Target, an Immunity protein 35 domain-containing protein from Rhodobacterales: MAEEQQTLTAEAIVDKAFDYFEKLVSRGKQLDGVLLEGLEPEDDGWIVSIGFNGRRYETSEPTSPSAMAALSGFGSKTTKTVREVRHFHLDKQGNFQRLT

Starting design, a 94-residue minibinder: SSKALLERLLRKYFPGGKAFLFRPAGEIDEEMKSMSAEEKIKFLRNQKLIVRLNMRRALKKTSDKEVRAEIIRIALINYLNIKRKLKEAIKEAQ

Predicted structure:
Amino acid sequence: MAEEQQTLTAEAIVDKAFDYFEKLVSRGKQLDGVLLEGLEPEDDGWIVSIGFNGRRYETSEPTSPSAMAALSGFGSKTTKTVREVRHFHLDKQGNFQRLT
Amino acid sequence: SSKALLERLLRKYFPGGKAFLFRPAGEIDEEMKSMSAEEKIKFLRNQKLIVRLNMRRALKKTSDKEVRAEIIRIALINYLNIKRKLKEAIKEAQ
Repeated sequence: MAEEQQTLTAEAIVDKAFDYFEKLVSRGKQLDGVLLEGLEPEDDGWIVSIGFNGRRYETSEPTSPSAMAALSGFGSKTTKTVREVRHFHLDKQGNFQRLT
Repeated sequence: SSKALLERLLRKYFPGGKAFLFRPAGEIDEEMKSMSAEEKIKFLRNQKLIVRLNMRRALKKTSDKEVRAEIIRIALINYLNIKRKLKEAIKEAQ
């Protein structure tokens, strides 16, 4: 069968990183905002950075800085999202080495 | 409206909408604040590659012509913005 010594293209490395992301991070869940955010060469491989929208939370923005507004908790509702990033360390053949 | 329909189609194929396709411009600017001009040049050349790779990945998810055209349009806008920043970084290095 084909040789294991092939150096993969950047496109193939990224495809493998997203496969690992599905297996190790999303694990069957449909995560939001999934995006390639970095692709850096290393001496013997690649670091592929994949970002996504993590935990959402609602905040109450004070319409006034008063204790009554704070106690009500209904000044203004906004939804905030925290970006999370995972770094996939792959060798030049696309084999997974570590996730950080 | 047709814009609202297209946005719904984009969300169907790409949860998180347009943000799924490209990094916010503010994140790129913030990352560059600590960089020298030479570091910015290297970083921005890499970001041009990343835009193309994100476009490629997004295009593989859909065969819908209108969605594909919008993906390409957004990618071009982001690519041109990165090119503008790269020209500025090259001038800064001089």

The site combines a target helix bearing Glu11, Asp15 and Phe18 with a strand from Leu35 to Leu39 and the loop before it. The binder meets it mainly with helix 3 and the loop after helix 1. All structures and outcomes here are computed rather than measured, so every effect on binding is a prediction.

Each mutant is built on and compared with the working design, the best so far. Residues belong to the binder unless marked as the target's.

## Mutant 1

What happens with Phe20Ser in the loop and Leu53His in helix 3?

Result: Predicted binding is far weaker. Phe20 lay against target Gly33 and Val34, and Leu53 against target Glu11 and Leu36. The mutant cannot be placed reliably, perhaps because two hydrophobic contact residues become polar together.

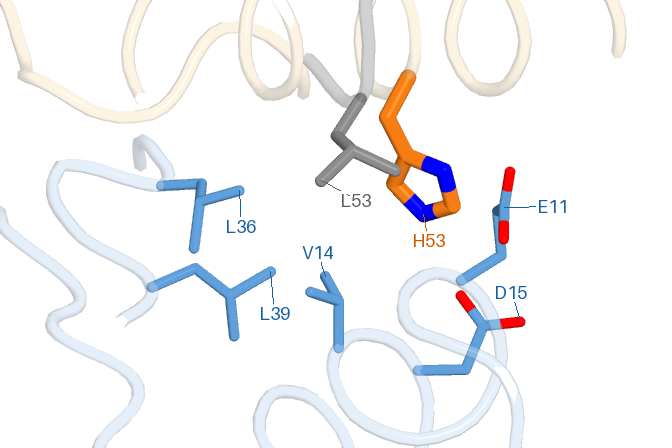
Leu53His overlaid on the earlier pose, old side chain gray and new orange, with target Glu11, Val14, Asp15, Leu36 and Leu39 in blue. Only one of the repeated predictions is pictured each time, with dashes for its possible hydrogen bonds; the discussion ignores those that don't recur across predictions.

## Mutant 2

How do the loop replacements Phe20Val and Arg23Met fare?

Result: The mutant ranks far lower, with no dependable pose. Valine offers target Gly33 and Val34 less surface, while methionine removes a positive charge beside target Leu35 and Glu37. Either could matter.

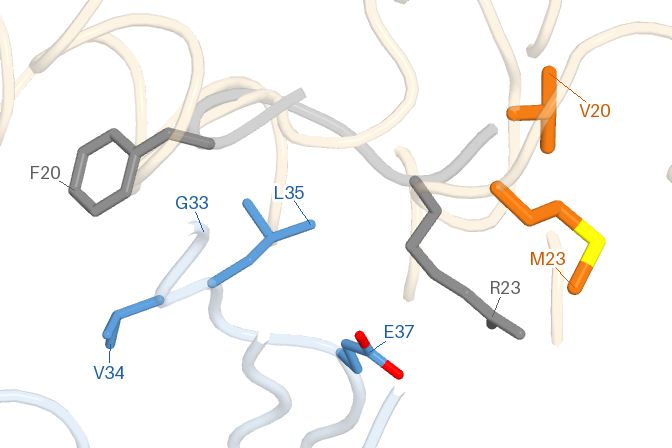
Phe20Val and Arg23Met on the earlier pose, with target Gly33, Val34, Leu35 and Glu37.

## Mutant 3

What about Pro15Tyr in the loop with Arg56Asn in helix 3?

Result: It scores far below the working design, and its placement is uncertain. Pro15 touched target Gln30 and shared a backbone hydrogen bond with target Gly33; Arg56 formed a salt bridge with target Asp15. Lost loop rigidity or lost charge may be responsible.

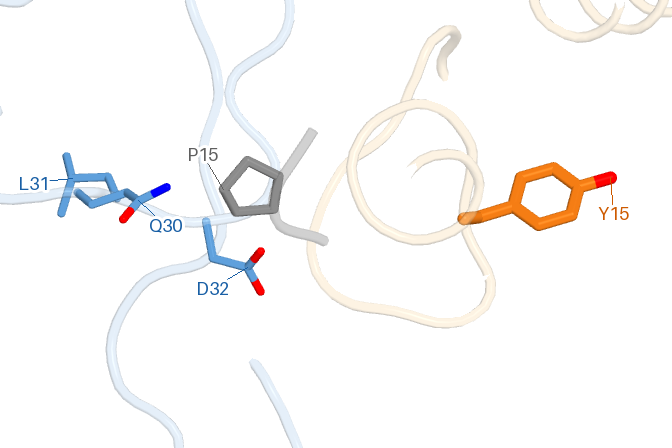
Pro15Tyr on the earlier pose, with target Gln30, Leu31 and Asp32.

## Mutant 4

What follows from Phe22Leu in the loop and Asn54Gln in helix 3?

Result: Binding is much less likely, by the model, and no clear pose emerges. Phe22 only grazed target Leu35, whereas Asn54 hydrogen-bonded to the backbone of target Leu36. Glutamine may be too long for that bond, though its effect is not isolated.

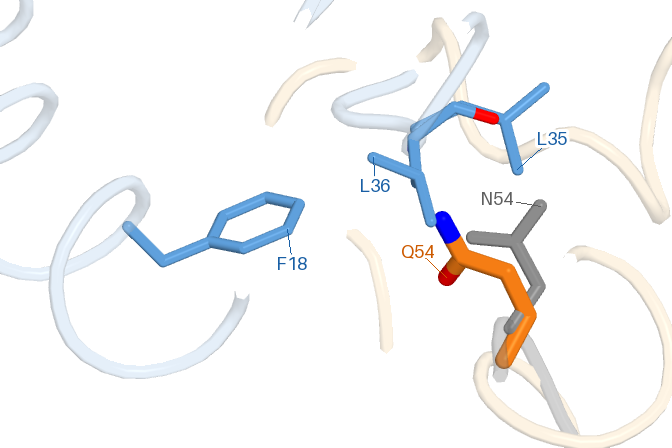
Asn54Gln on the earlier pose, with target Phe18, Leu35 and Leu36.

## Mutant 5

How does Leu9Arg in helix 1 combine with Arg56Lys in helix 3?

Result: The pair ranks lower, without a reliable pose. Leu9 had no steady target contact, while Arg56 met target Glu11 and Asp15. Lysine keeps the positive charge, so the cause is unclear.

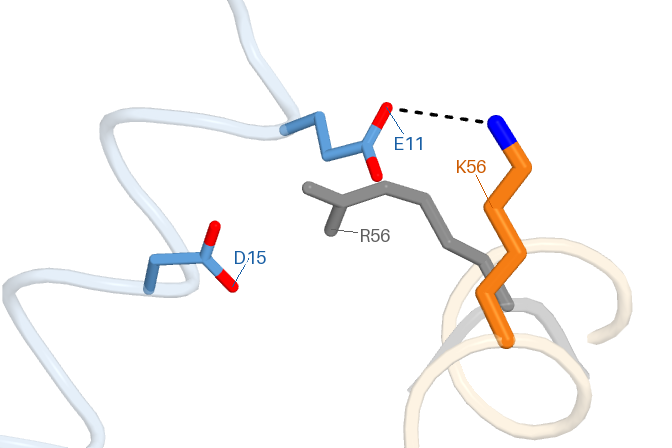
Arg56Lys with target Glu11 and Asp15.

## Mutant 6

What does Arg57Lys in helix 3 do alone?

Result: The mutant is predicted to bind far more weakly, and its position is unresolved. Arg57 rested against target Phe18. Since charge is preserved, the loss suggests that arginine's reach or flat guanidinium group matters beside this aromatic ring.

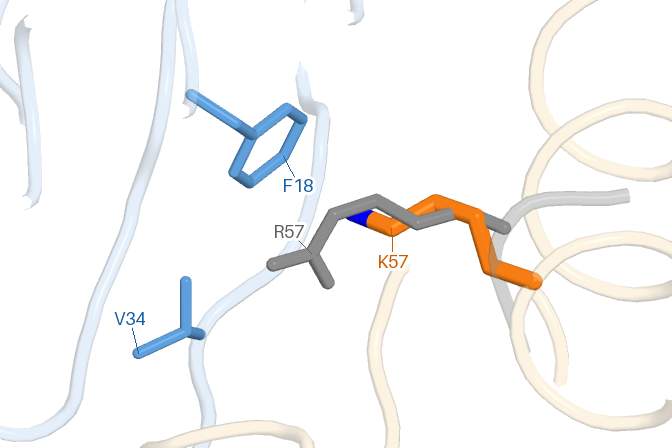
Arg57Lys on the earlier pose, with target Phe18 and Val34.

## Mutant 7

What if Arg56Lys comes with Asn81Lys in helix 4?

Result: Predicted binding is stronger, and both replacements enter the working design. Position 56 switches its salt bridge from target Asp15 to Glu11. Arg57 gains a bridge to target Asp15, and Lys60 gains one to target Glu11 as Arg52 loses its own. This rearrangement may suit the acidic helix, but Lys81 could contribute even without a steady target contact.

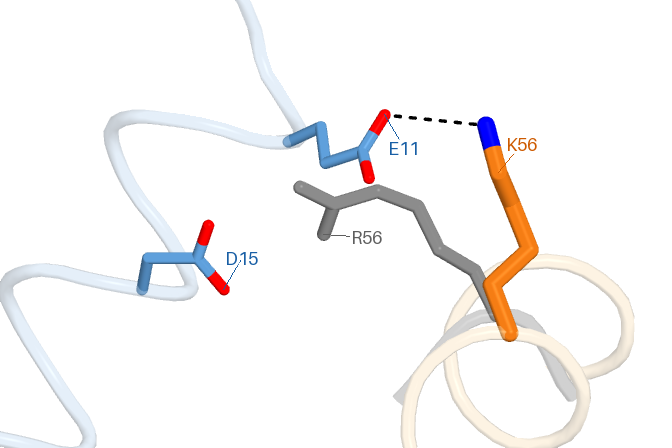
Arg56Lys beside target Glu11 and Asp15.

## Mutant 8

What is the effect of Ala37Pro in helix 3?

Result: The ranking is essentially unchanged, and Ala37 stays. Neither residue makes a lasting target contact.

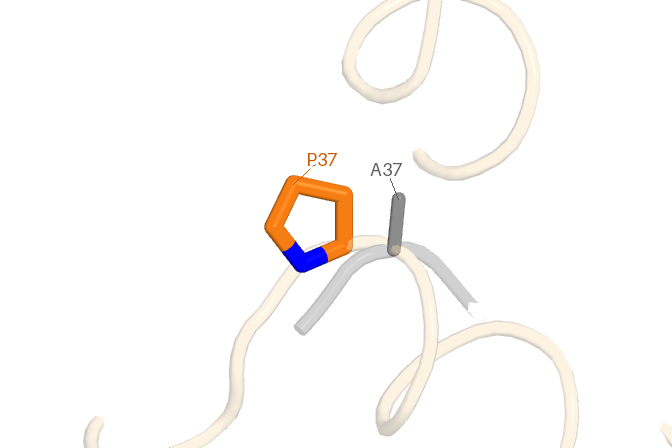
Ala37Pro, with no target residue near enough to draw.

## Mutant 9

How do Lys56Pro and Arg57Lys, neighbors in helix 3, fare?

Result: The mutant scores far below the working design and has no trustworthy pose. The old residues formed salt bridges with target Glu11 and Asp15, respectively. Proline removes a charge and may distort the helix, while Arg57Lys was already costly alone.

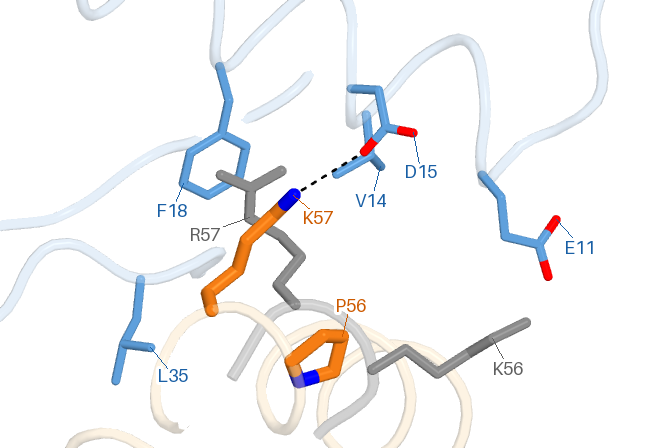
Lys56Pro and Arg57Lys with target Glu11, Val14, Asp15, Phe18 and Leu35.

## Mutant 10

What about Phe20Met in the loop with Asn46Leu in helix 3?

Result: Predicted binding is about the same, so neither is kept. Met20 retains contact with target Gly33 and adds target Asp32. Leu46 cannot make asparagine's hydrogen bond to the backbone of target Leu39. New packing, of Ile50 against target Leu39 and Leu53 against target Val14, may compensate.

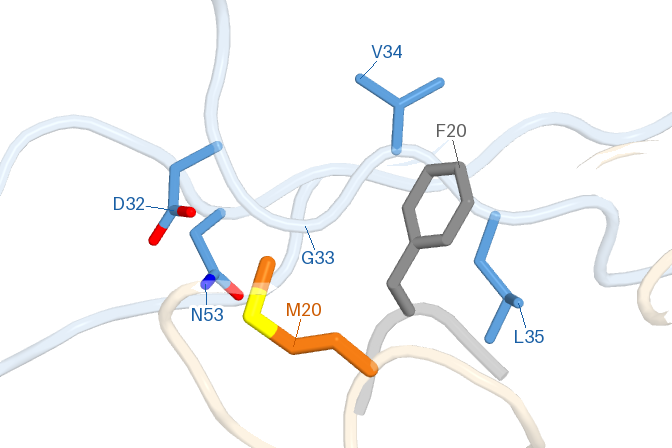
Phe20Met with target Asp32, Gly33, Val34, Leu35 and Asn53.

## Mutant 11

What do Gly16Gln and Phe20Ile do in the loop?

Result: The mutant ranks about level and is set aside. Position 16 brushes target Asp32 either way. Ile20 trades packing against target Gly33 for glancing contact with target Leu35 and Asn53, suggesting that an aromatic ring is not essential here.

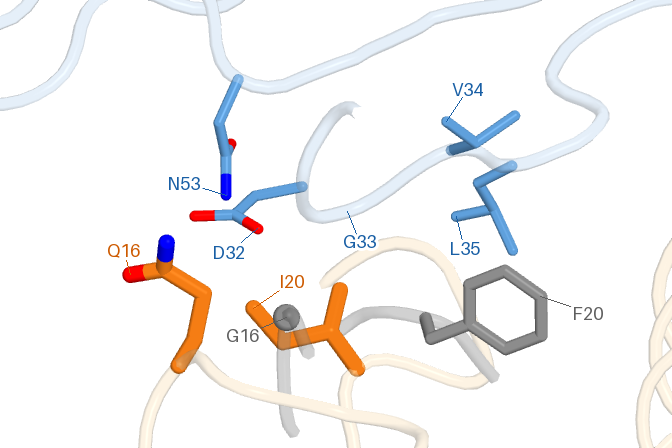
Gly16Gln and Phe20Ile with target Asp32, Gly33, Val34, Leu35 and Asn53.

## Mutant 12

What comes of Asn46Ser in helix 3?

Result: This mutant is predicted to bind more tightly and becomes the working design. Serine keeps the hydrogen bond to the backbone of target Leu39. Gln47 now bonds to the backbone of target Glu37, and Ile50 reaches target Leu39, although Lys60 loses both salt bridges. The shorter side chain may let the helix settle closer to the strand.

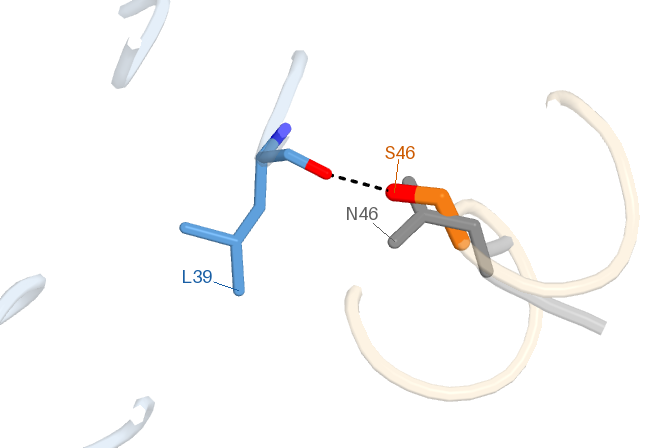
Asn46Ser with target Leu39.

## Mutant 13

How does the loop replacement Arg23Ala fare?

Result: Predicted binding is weaker. Contact between position 23 and target Glu37 disappears, the binder shifts, and Gln47 loses its hydrogen bond. Moving Glu27 away from the like charge of target Glu37 apparently does not compensate.

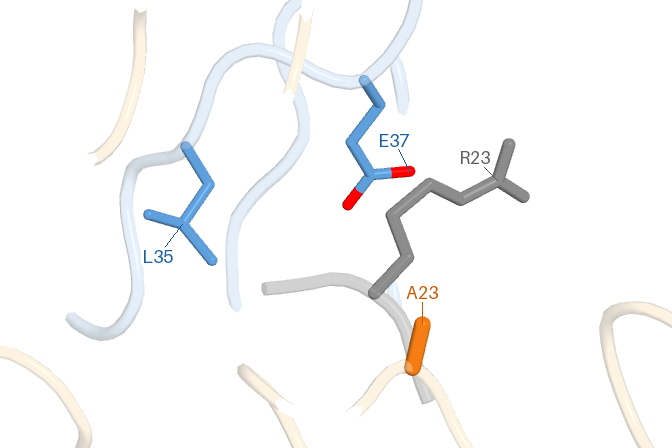
Arg23Ala with target Leu35 and Glu37.

## Mutant 14

What happens with Tyr13Pro in helix 1?

Result: It scores about the same and is not adopted. The pose shifts, although neither residue steadily touches the target.

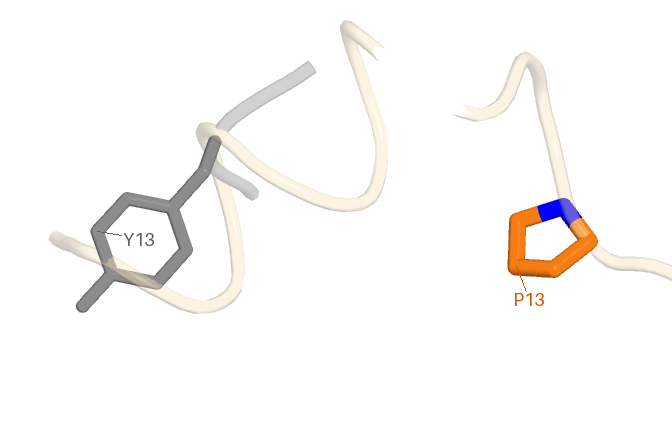
Tyr13Pro, with the old binder overlaid on the new pose and no target residue in drawing range.

## Mutant 15

What about Leu10Ile in helix 1 with Lys85Met in helix 4?

Result: The mutant ranks higher, and both replacements carry forward. Neither position has a steady target contact before or after, so the contacts do not explain the gain.

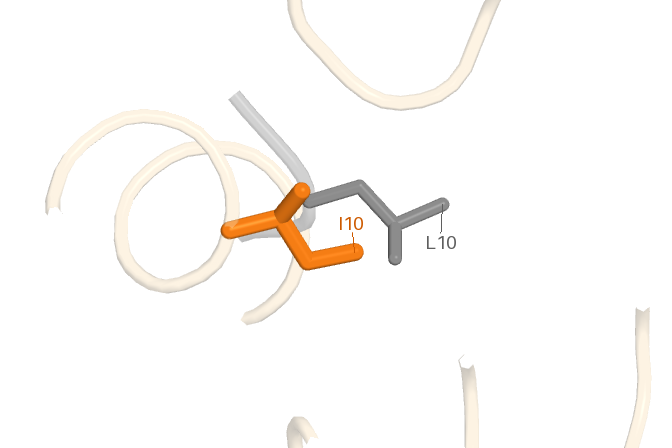
Leu10Ile, with no target residue close enough to show.

## Mutant 16

How do Phe20Ser and Arg23Pro combine in the loop?

Result: Binding is less likely, by the model. Phe20 lay against target Gly33, Asn53 and Arg83, whereas serine only skims the target. Pro23 meets target Leu35 instead of Glu37, and Gln47 loses its hydrogen bond. Both replacements may loosen the loop's hold.

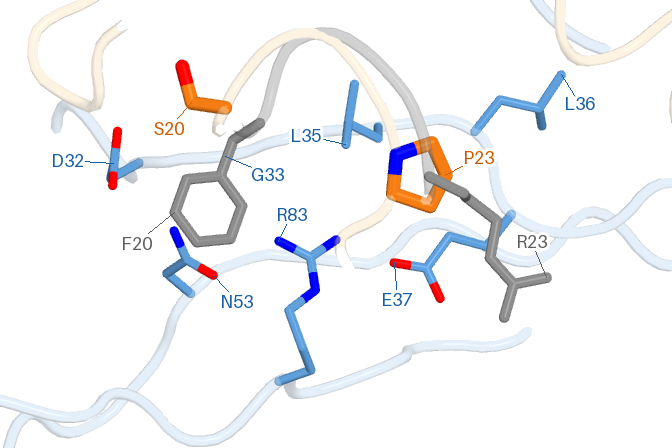
Phe20Ser and Arg23Pro with target residues including Gly33, Leu35, Glu37, Asn53 and Arg83.

## Mutant 17

What does Leu53Tyr do in helix 3?

Result: It scores below the working design. Leucine touched target Glu11 and Leu36; tyrosine reaches target Val14, Phe18 and Leu36 and hydrogen-bonds to target Asp15. Other contacts form too, but Phe20 leaves target Gly33 and Arg23 leaves target Glu37. The bulky ring may gain local contacts at the loop's expense.

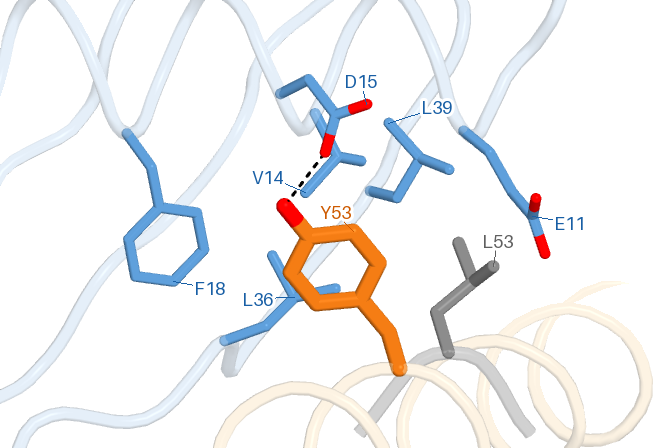
Leu53Tyr with target Glu11, Val14, Asp15, Phe18, Leu36 and Leu39.

## Mutant 18

What if Lys48Leu joins Leu53Tyr in helix 3?

Result: Predicted binding is far weaker than the working design's. Tyr53 makes the same contacts as before, with the same loop losses. The larger drop implicates Lys48Leu, but position 48 has no steady target contact to explain it.

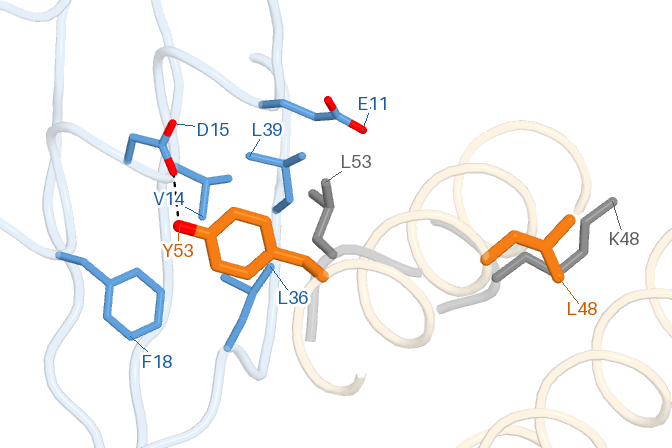
Lys48Leu and Leu53Tyr with target Glu11, Val14, Asp15, Phe18, Leu36 and Leu39.

## Which design ranks highest?

Mutant 15 ranks far above the start, carrying Leu10Ile, Asn46Ser, Arg56Lys, Asn81Lys and Lys85Met, and its interface is confidently predicted.

Final sequence: SSKALLERLIRKYFPGGKAFLFRPAGEIDEEMKSMSAEEKIKFLRSQKLIVRLNMKRALKKTSDKEVRAEIIRIALINYLKIKRMLKEAIKEAQ

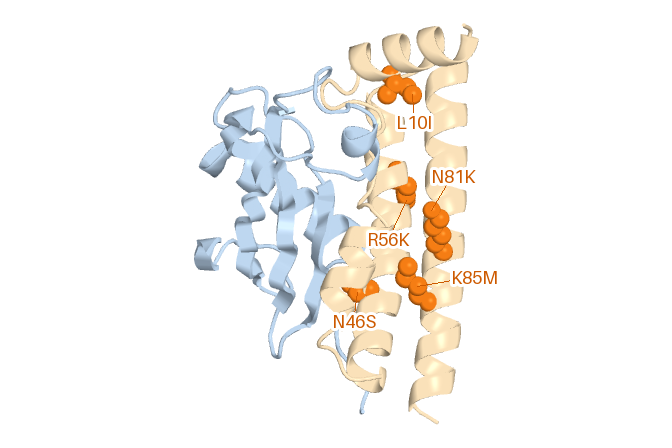
The final complex, target pale blue and binder pale orange, with replaced side chains as orange spheres.

## What does this target want?

The predictions favor a helix that hydrogen-bonds to the target strand's backbone through a small polar Ser46, along with Gln47 and Asn54. Aliphatic Ile50 and Leu53 cover target Leu36. Positive side chains answer the acidic target helix: Lys56 pairs with target Glu11, and Arg57 pairs with target Asp15 while resting against target Phe18.

In the loop, the predictions favor Arg23 beside target Glu37 and a sizeable hydrophobic residue at 20, where methionine and isoleucine are tolerated in paired replacements. They disfavor lysine at 57, alanine at 23 and tyrosine at 53, despite its extra contacts. Serine at 20, leucine at 48, glutamine at 54 and proline at 56 also warrant caution, though each appears only alongside another replacement.